# Nanobody interface review: a putative pyridoxamine 5'-phosphate oxidase domain

The target is a pyridoxamine 5'-phosphate oxidase putative domain-containing protein from a marine sediment metagenome.

Target sequence: METSDYKEKDIVFALIEEFEHSKEKPNRPALIILKKEENNFLVCGFSHNEWKKAKNIKISNDSLKWGKLFAGASFINISKPKNIPINNIDYKIGEIEQEVYDIILIELSKPKKLRKNLTVIVKHITD

Starting nanobody, numbered sequentially along the chain: QVQLVESGGGLVQAGGSLRLSCAASGRVVEYLSMGWFRQAPGKEREFVAAINYDGDRTYYADSVKGRFTISRDNAKNTVYLQMNSLKPEDTAVYYCAAALYFDEDDITEDDADYWGQGTQVTVSS

Folding the sequences together gives this model.
Amino acid sequence: METSDYKEKDIVFALIEEFEHSKEKPNRPALIILKKEENNFLVCGFSHNEWKKAKNIKISNDSLKWGKLFAGASFINISKPKNIPINNIDYKIGEIEQEVYDIILIELSKPKKLRKNLTVIVKHITD
Amino acid sequence: QVQLVESGGGLVQAGGSLRLSCAASGRVVEYLSMGWFRQAPGKEREFVAAINYDGDRTYYADSVKGRFTISRDNAKNTVYLQMNSLKPEDTAVYYCAAALYFDEDDITEDDADYWGQGTQVTVSS
């Protein structure tokens, strides 16, 4: 049992609470952006559709080093990263390629004004 | 497992200079903006200076503009704070901080994702 081995670039199945009363929301795929102290993580959620009024990163399964996204979960909302504790994480479902992660970090480092209302399409990075 | 290690603090007379350094380690640090906060005894921690990840934007608290200069050496993942014309009111513990993004309109400690342990700067009369 590998209870503490989550890292940046991991795609995990996790509870991401946008509001404290989202108590029947199912877990969803999330990308670990940063591993923080005390087993906390900054994550961005995946969704089937584009997030309105947000900067989206569109990826496909070709952008994964391993694993497979569930059908339809191909947009990452990078306008609203969330901090979650390790207890909200169920399990790993994949890992994105380093090149894709680097692009996402660069987009996240831009001013918030430049991160809104845009979809960046990240094509698969092949070998 | 980002780690930030400050150095360069100490005792200096008013009007003197000090240079603080913050060495960052970890793979993601090259994408992080970095900055300095300070906390005087009995006060809240306050913003001092920040520099974005590629070094092309710098920000300063009004109380230090013209006296302090922030810079970074991305080859060494190290951020520097050159503090000139030091005053007794600059006495504080100085903390290095790192974040994906510091909000230029209102930089606060809540923006930081990582912290160093702090280094004491004492400015005597």

All structures and outcomes here are computed, and none has been confirmed by experiment.

## CDR3 and the target's loop and strands

The first mutant is Tyr101Val/Asp113Glu, both in CDR3. The binder's Tyr101 lies against the target's Lys110, Pro111 and Lys112, while Asp113 touches target Leu34 and forms a salt bridge with Lys36. Predicted binding gets better, making this the current lead. Glu113 keeps the same partners, and Val101 meets target Ser109 and Lys112. The binder's Asp103 now reaches target Pro111 and Lys112, hydrogen-bonding to the lysine's backbone. The smaller valine may let the loops settle together, though neither swap is tested alone.

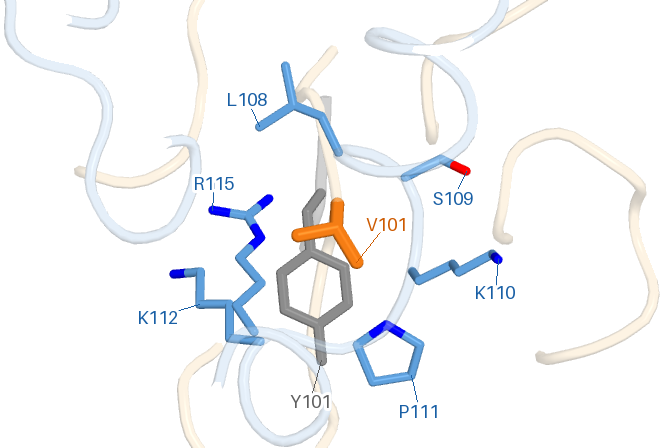
Tyr101Val near target Ser109, Pro111 and Lys112, with the old side chain gray, the new one orange and target residues blue. Dashes in these pictures mark polar contacts in a single prediction; a bond that most other predictions lack is treated as absent in the text.

Arg57Trp/Asp103Ile changes that aspartate along with a CDR2 arginine resting on target Pro111. Modelled affinity falls sharply, and no reliable pose emerges. Isoleucine has no carboxylate to offer the lysine-rich target loop, a plausible cost, although the bulky tryptophan could also interfere.

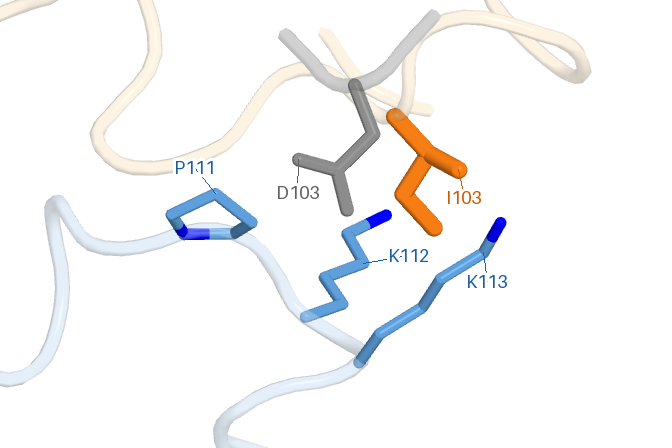
Asp103Ile, laid onto the earlier design's pose, beside target Pro111, Lys112 and Lys113.

Leu100Val/Tyr114Asn alters CDR3 again. Leu100 sits among the target's Ile33, Leu34, Leu42 and Leu108, while Tyr114 touches target Leu34 and hydrogen-bonds to the Lys35 backbone. Predicted engagement wanes severely, leaving the binder without a dependable placement. Both replacements are shorter, so either might leave this hydrophobic patch poorly covered.

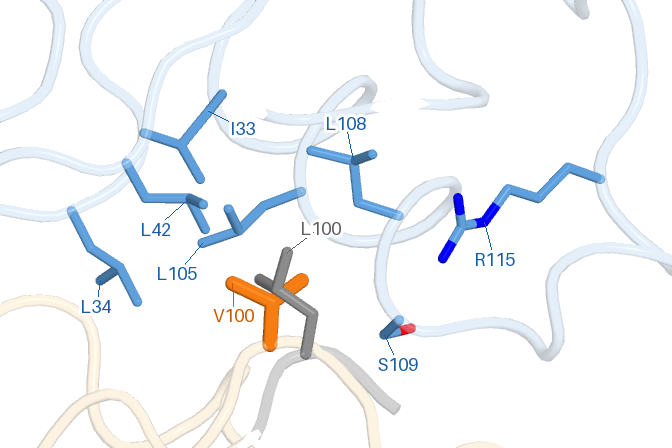
Leu100Val among target Ile33, Leu34, Leu42 and Leu108.

Leu100Val/Asp103Ile combines swaps at the leucine on that patch and the aspartate against target Pro111 and Lys112. This binder is predicted to underperform the current lead by a wide margin, and its pose is uncertain. Both footholds may weaken at once, but the effects cannot be separated.

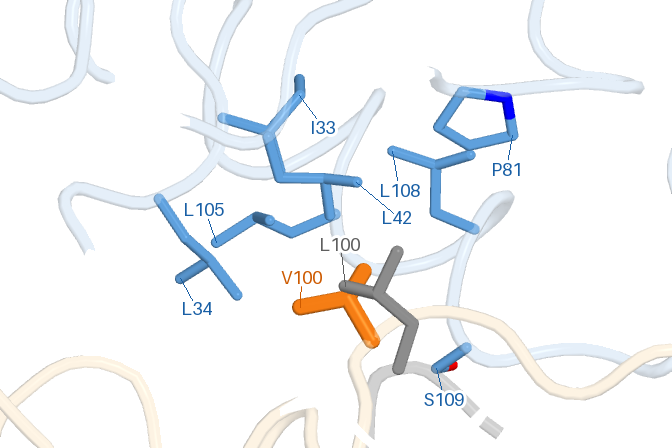
Leu100Val with target Leu34, Leu42, Pro81 and Leu108.

Leu100Ile/Ala112Val replaces the same leucine and a CDR3 alanine with no consistent target contact. Computed binding stays about where it was, and the lead is unchanged. Ile100 still reaches target Leu34, Leu42 and Leu108, though not Ile33, and Val112 makes no lasting contact. Isoleucine probably serves because it preserves leucine's size and hydrophobicity.

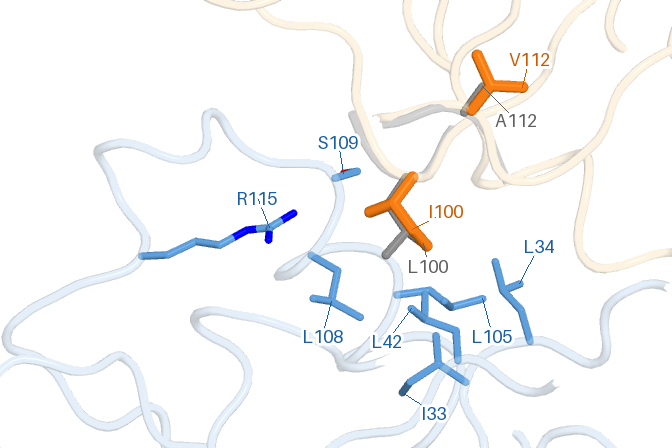
Leu100Ile/Ala112Val with target Leu34, Leu42 and Leu108.

## CDR1, CDR2 and the target helix

Val28Thr/Tyr31Val is in CDR1. Val28 touches the target's Leu34 and Leu105, and Tyr31 lies across helix residues Asp102, Leu105 and Ile106, hydrogen-bonding to Asp102. Predicted affinity is much worse. Thr28 only grazes target Leu34, Tyr101 and Leu105, and Val31 scarcely reaches Leu105 and Ser109. Binder Tyr114 picks up target Lys36, but binder Asp103 leaves Pro111. Losing the broad ring at position 31 likely loosens CDR1 from the helix.

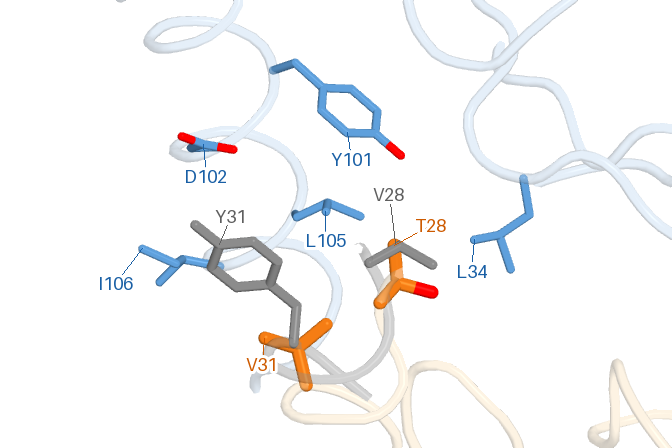
Val28Thr/Tyr31Val facing target Leu34, Tyr101, Asp102, Leu105 and Ile106.

In CDR2, Tyr53Trp/Arg57Ile replaces residues that rest on target Ser109 and Pro111, respectively. Modelled engagement wanes. Trp53 gains a hydrogen bond to Ser109, while Ile57 has no stable contact. Tryptophan may be awkwardly large here, but the contacts do not settle the cause.

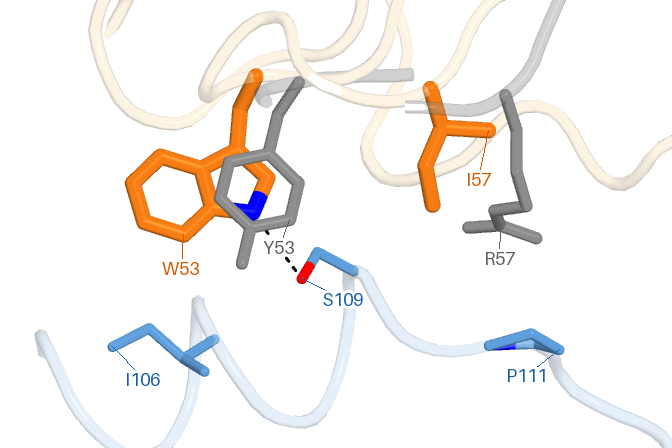
Tyr53Trp/Arg57Ile near target Ile106, Ser109 and Pro111.

## The hydrophobic patch under CDR3

Leu100Met/Tyr114Asp changes the leucine on the patch and the tyrosine against target Leu34 and Lys35. The mutant is predicted to trail the current lead badly, with no trustworthy pose. Flexible methionine may fit less snugly than leucine, and aspartate would put a charge where a ring covered Leu34.

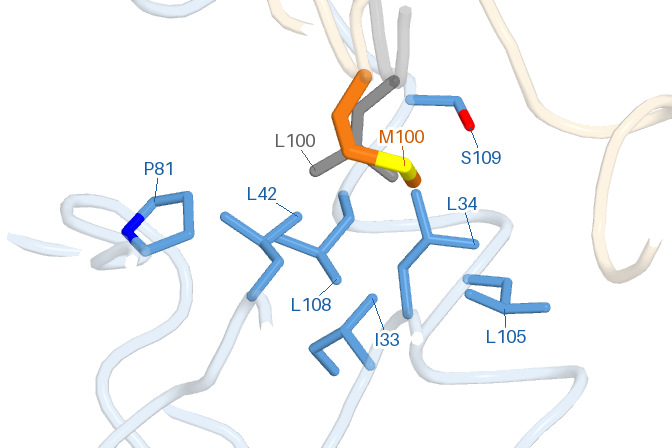
Leu100Met among target Ile33, Leu34, Leu42 and Leu108.

Leu100Ala/Val101Thr swaps that leucine and its neighbor, which touches target Ser109 and Lys112. Expected binding gets far worse, and the binder finds no clear position. Alanine's methyl group probably cannot fill leucine's space, though the more polar threonine may contribute.

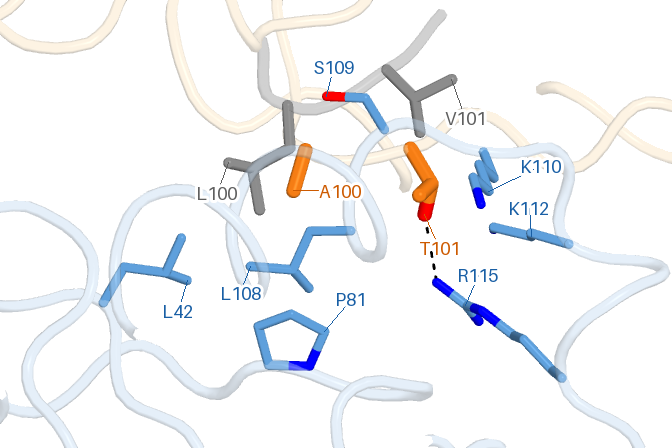
Leu100Ala/Val101Thr with target Leu42, Leu108, Ser109 and Lys112.

## The helix face and its surroundings

Tyr31Phe/Tyr53Leu changes the CDR1 ring that covers the target helix and hydrogen-bonds to its Asp102, together with the CDR2 ring on target Ser109. Predicted affinity improves, and this becomes the current lead. Phe31 still covers Asp102, Leu105 and Ile106 without the hydrogen bond, and Leu53 retains Ser109. The hydroxyl at 31 thus appears dispensable, but the contacts do not show which swap brings the gain.

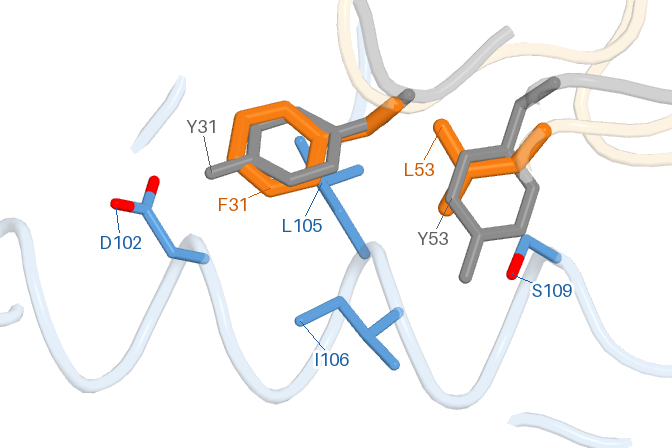
Tyr31Phe/Tyr53Leu against target Asp102, Leu105, Ile106 and Ser109.

Arg57Tyr/Leu100Ala replaces the arginine on target Pro111 and the leucine, which now touches target Leu34, Leu42, Pro81 and Leu108. Computed engagement drops steeply. Tyr57 spreads over target Lys110, Pro111 and Leu114, but Ala100 merely brushes the patch and the pose shifts. Binder Val28 loses target Leu34, Phe31 loses Ile106, and Arg27 trades its salt bridge with Asp102 for one with Glu8. New contacts from binder Leu32 and Asn52 do not compensate, which suggests that a filled patch holds the binder in register.

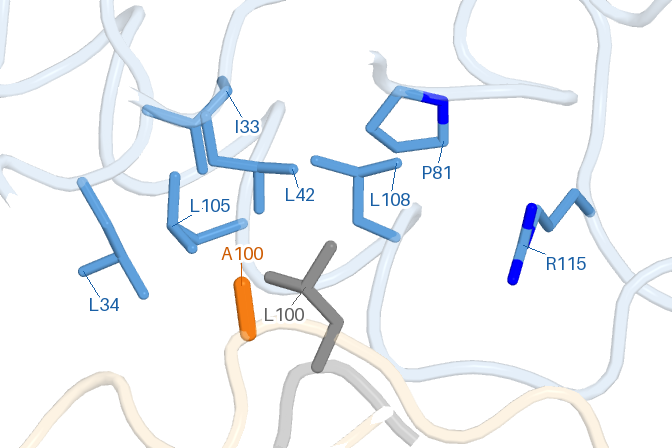
Leu100Ala among target Leu34, Leu42, Pro81 and Leu108.

Phe31Trp/Tyr114Phe alters the ring on the target helix and the tyrosine that touches target Leu34 and Lys36 and bonds to the Lys35 backbone. This binder underperforms the current lead in the prediction. Both rings keep their packing partners, but the hydrogen bond disappears. Binder Arg27 again switches from target Asp102 to Glu8, and Val28 gains target Tyr101. The missing hydroxyl could be responsible, as could the larger ring nudging CDR1.

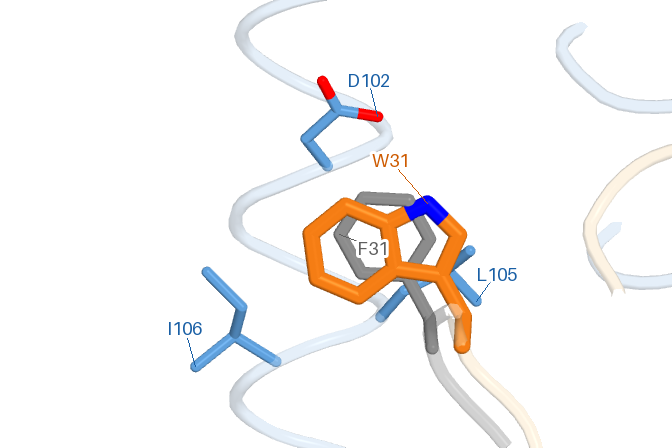
Phe31Trp over target Asp102, Leu105 and Ile106.

Phe31Asn/Asp103Lys replaces the helix-covering ring and the aspartate bonded to the backbone of target Lys112. Predicted binding gets much worse, and no convincing pose remains. Asparagine likely covers target Leu105 and Ile106 poorly, while lysine brings positive charge to an already positive loop.

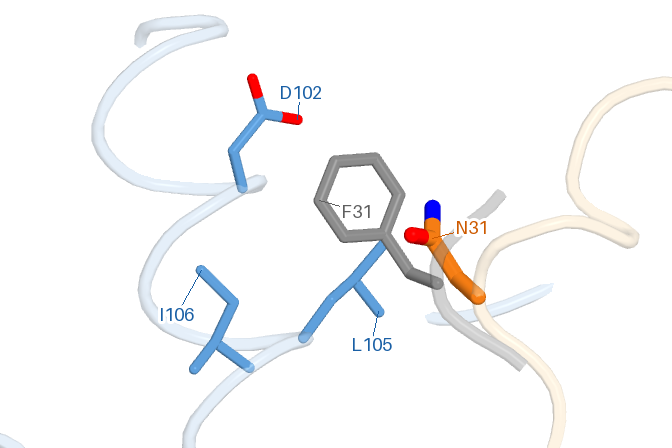
Phe31Asn beside target Asp102, Leu105 and Ile106.

Val28Met/Asp103Met changes the valine on target Leu34 and Leu105, plus the same aspartate at Lys112. Modelled affinity worsens greatly, with the binder's placement unresolved. Methionine may crowd position 28, and at 103 it cannot mimic a carboxylate.

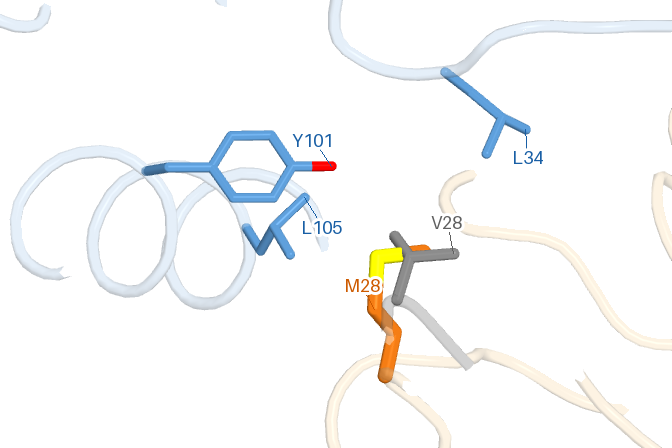
Val28Met near target Leu34, Tyr101 and Leu105.

Val28Thr/Leu53Arg swaps that valine and the CDR2 leucine on target Ser109. Predicted engagement intensifies, and the mutant becomes the current lead. Thr28 touches target Leu34, Tyr101 and Leu105, and Arg53 keeps Ser109, while binder Arg57 leaves Pro111. The source of the gain is unclear. Still, threonine evidently fits beside Phe31, which points to Val31 as the likelier problem in Val28Thr/Tyr31Val.

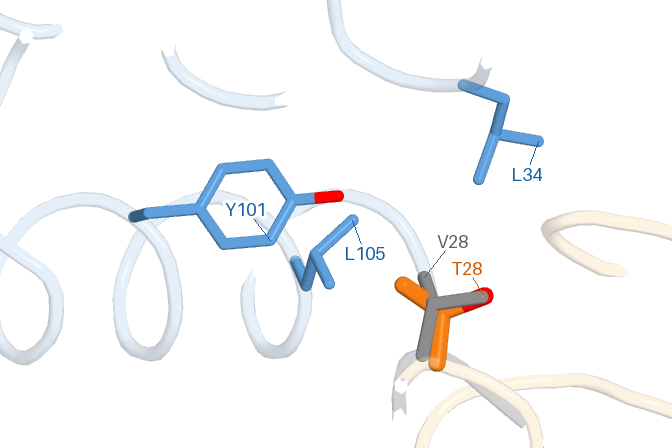
Val28Thr against target Leu34, Tyr101 and Leu105.

Leu100Ala/Asp106Pro changes the leucine on the hydrophobic patch and a CDR3 aspartate with no persistent target contact. The binder is expected to fall far short of the current lead, and it has no reliable pose. Underfilling the patch would fit the other Ala100 mutants, although proline could also distort the loop.

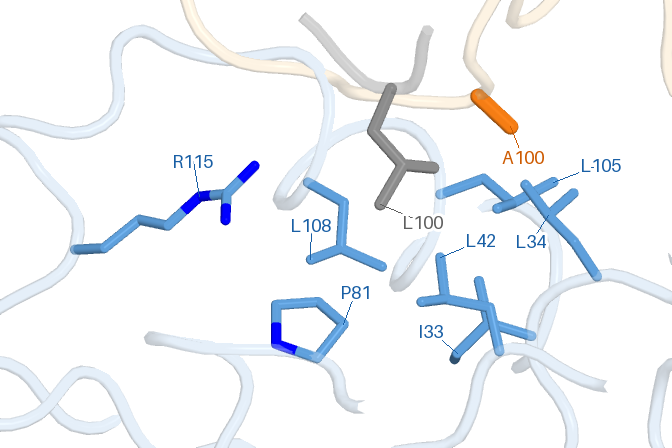
Leu100Ala, laid onto the earlier design's pose, among target Leu34, Leu42, Pro81 and Leu108.

## What the predictions favor

The best design carries Val28Thr/Tyr31Phe/Tyr53Arg/Tyr101Val/Asp113Glu. Its interface is confidently modelled, and it is predicted to bind far better than the starting nanobody.

Final sequence: QVQLVESGGGLVQAGGSLRLSCAASGRTVEFLSMGWFRQAPGKEREFVAAINRDGDRTYYADSVKGRFTISRDNAKNTVYLQMNSLKPEDTAVYYCAAALVFDEDDITEDDAEYWGQGTQVTVSS

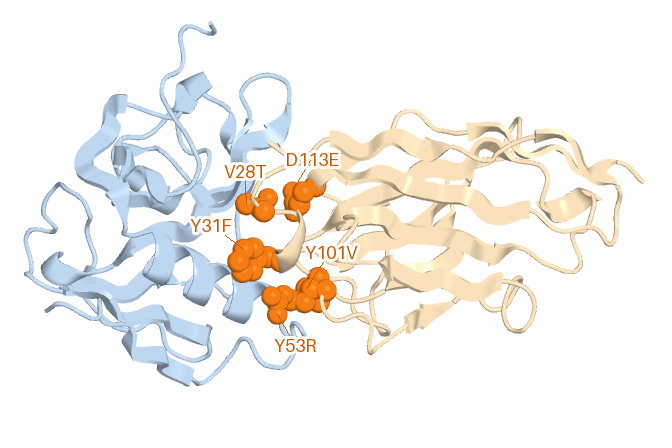
The whole final complex, with the target pale blue, the binder pale orange and side chains that differ from the start as orange spheres.

Because swaps come in pairs, single-position preferences are inferences. The predictions favor leucine or isoleucine at binder position 100, filling the patch around target Leu34, Leu42 and Leu108. They favor phenylalanine or tyrosine at 31 over target Leu105 and Ile106, with compact threonine or valine at 28. Binder Tyr114 supplies both a ring for target Leu34 and a hydrogen bond to the Lys35 backbone.

Around this core, the favored charges are complementary: binder Glu113 with target Lys36, binder Asp103 and Asp111 at target Lys112, and binder Arg27 with target Asp102. Valine suits binder position 101, and position 53 accepts tyrosine, leucine or arginine against target Ser109.

The predictions argue against alanine, valine or methionine at binder position 100, small side chains at 31, and replacing Asp103 or Tyr114. Tryptophan at 31, 53 or 57 appears only in mutants predicted to bind worse, so extra bulk is best avoided there.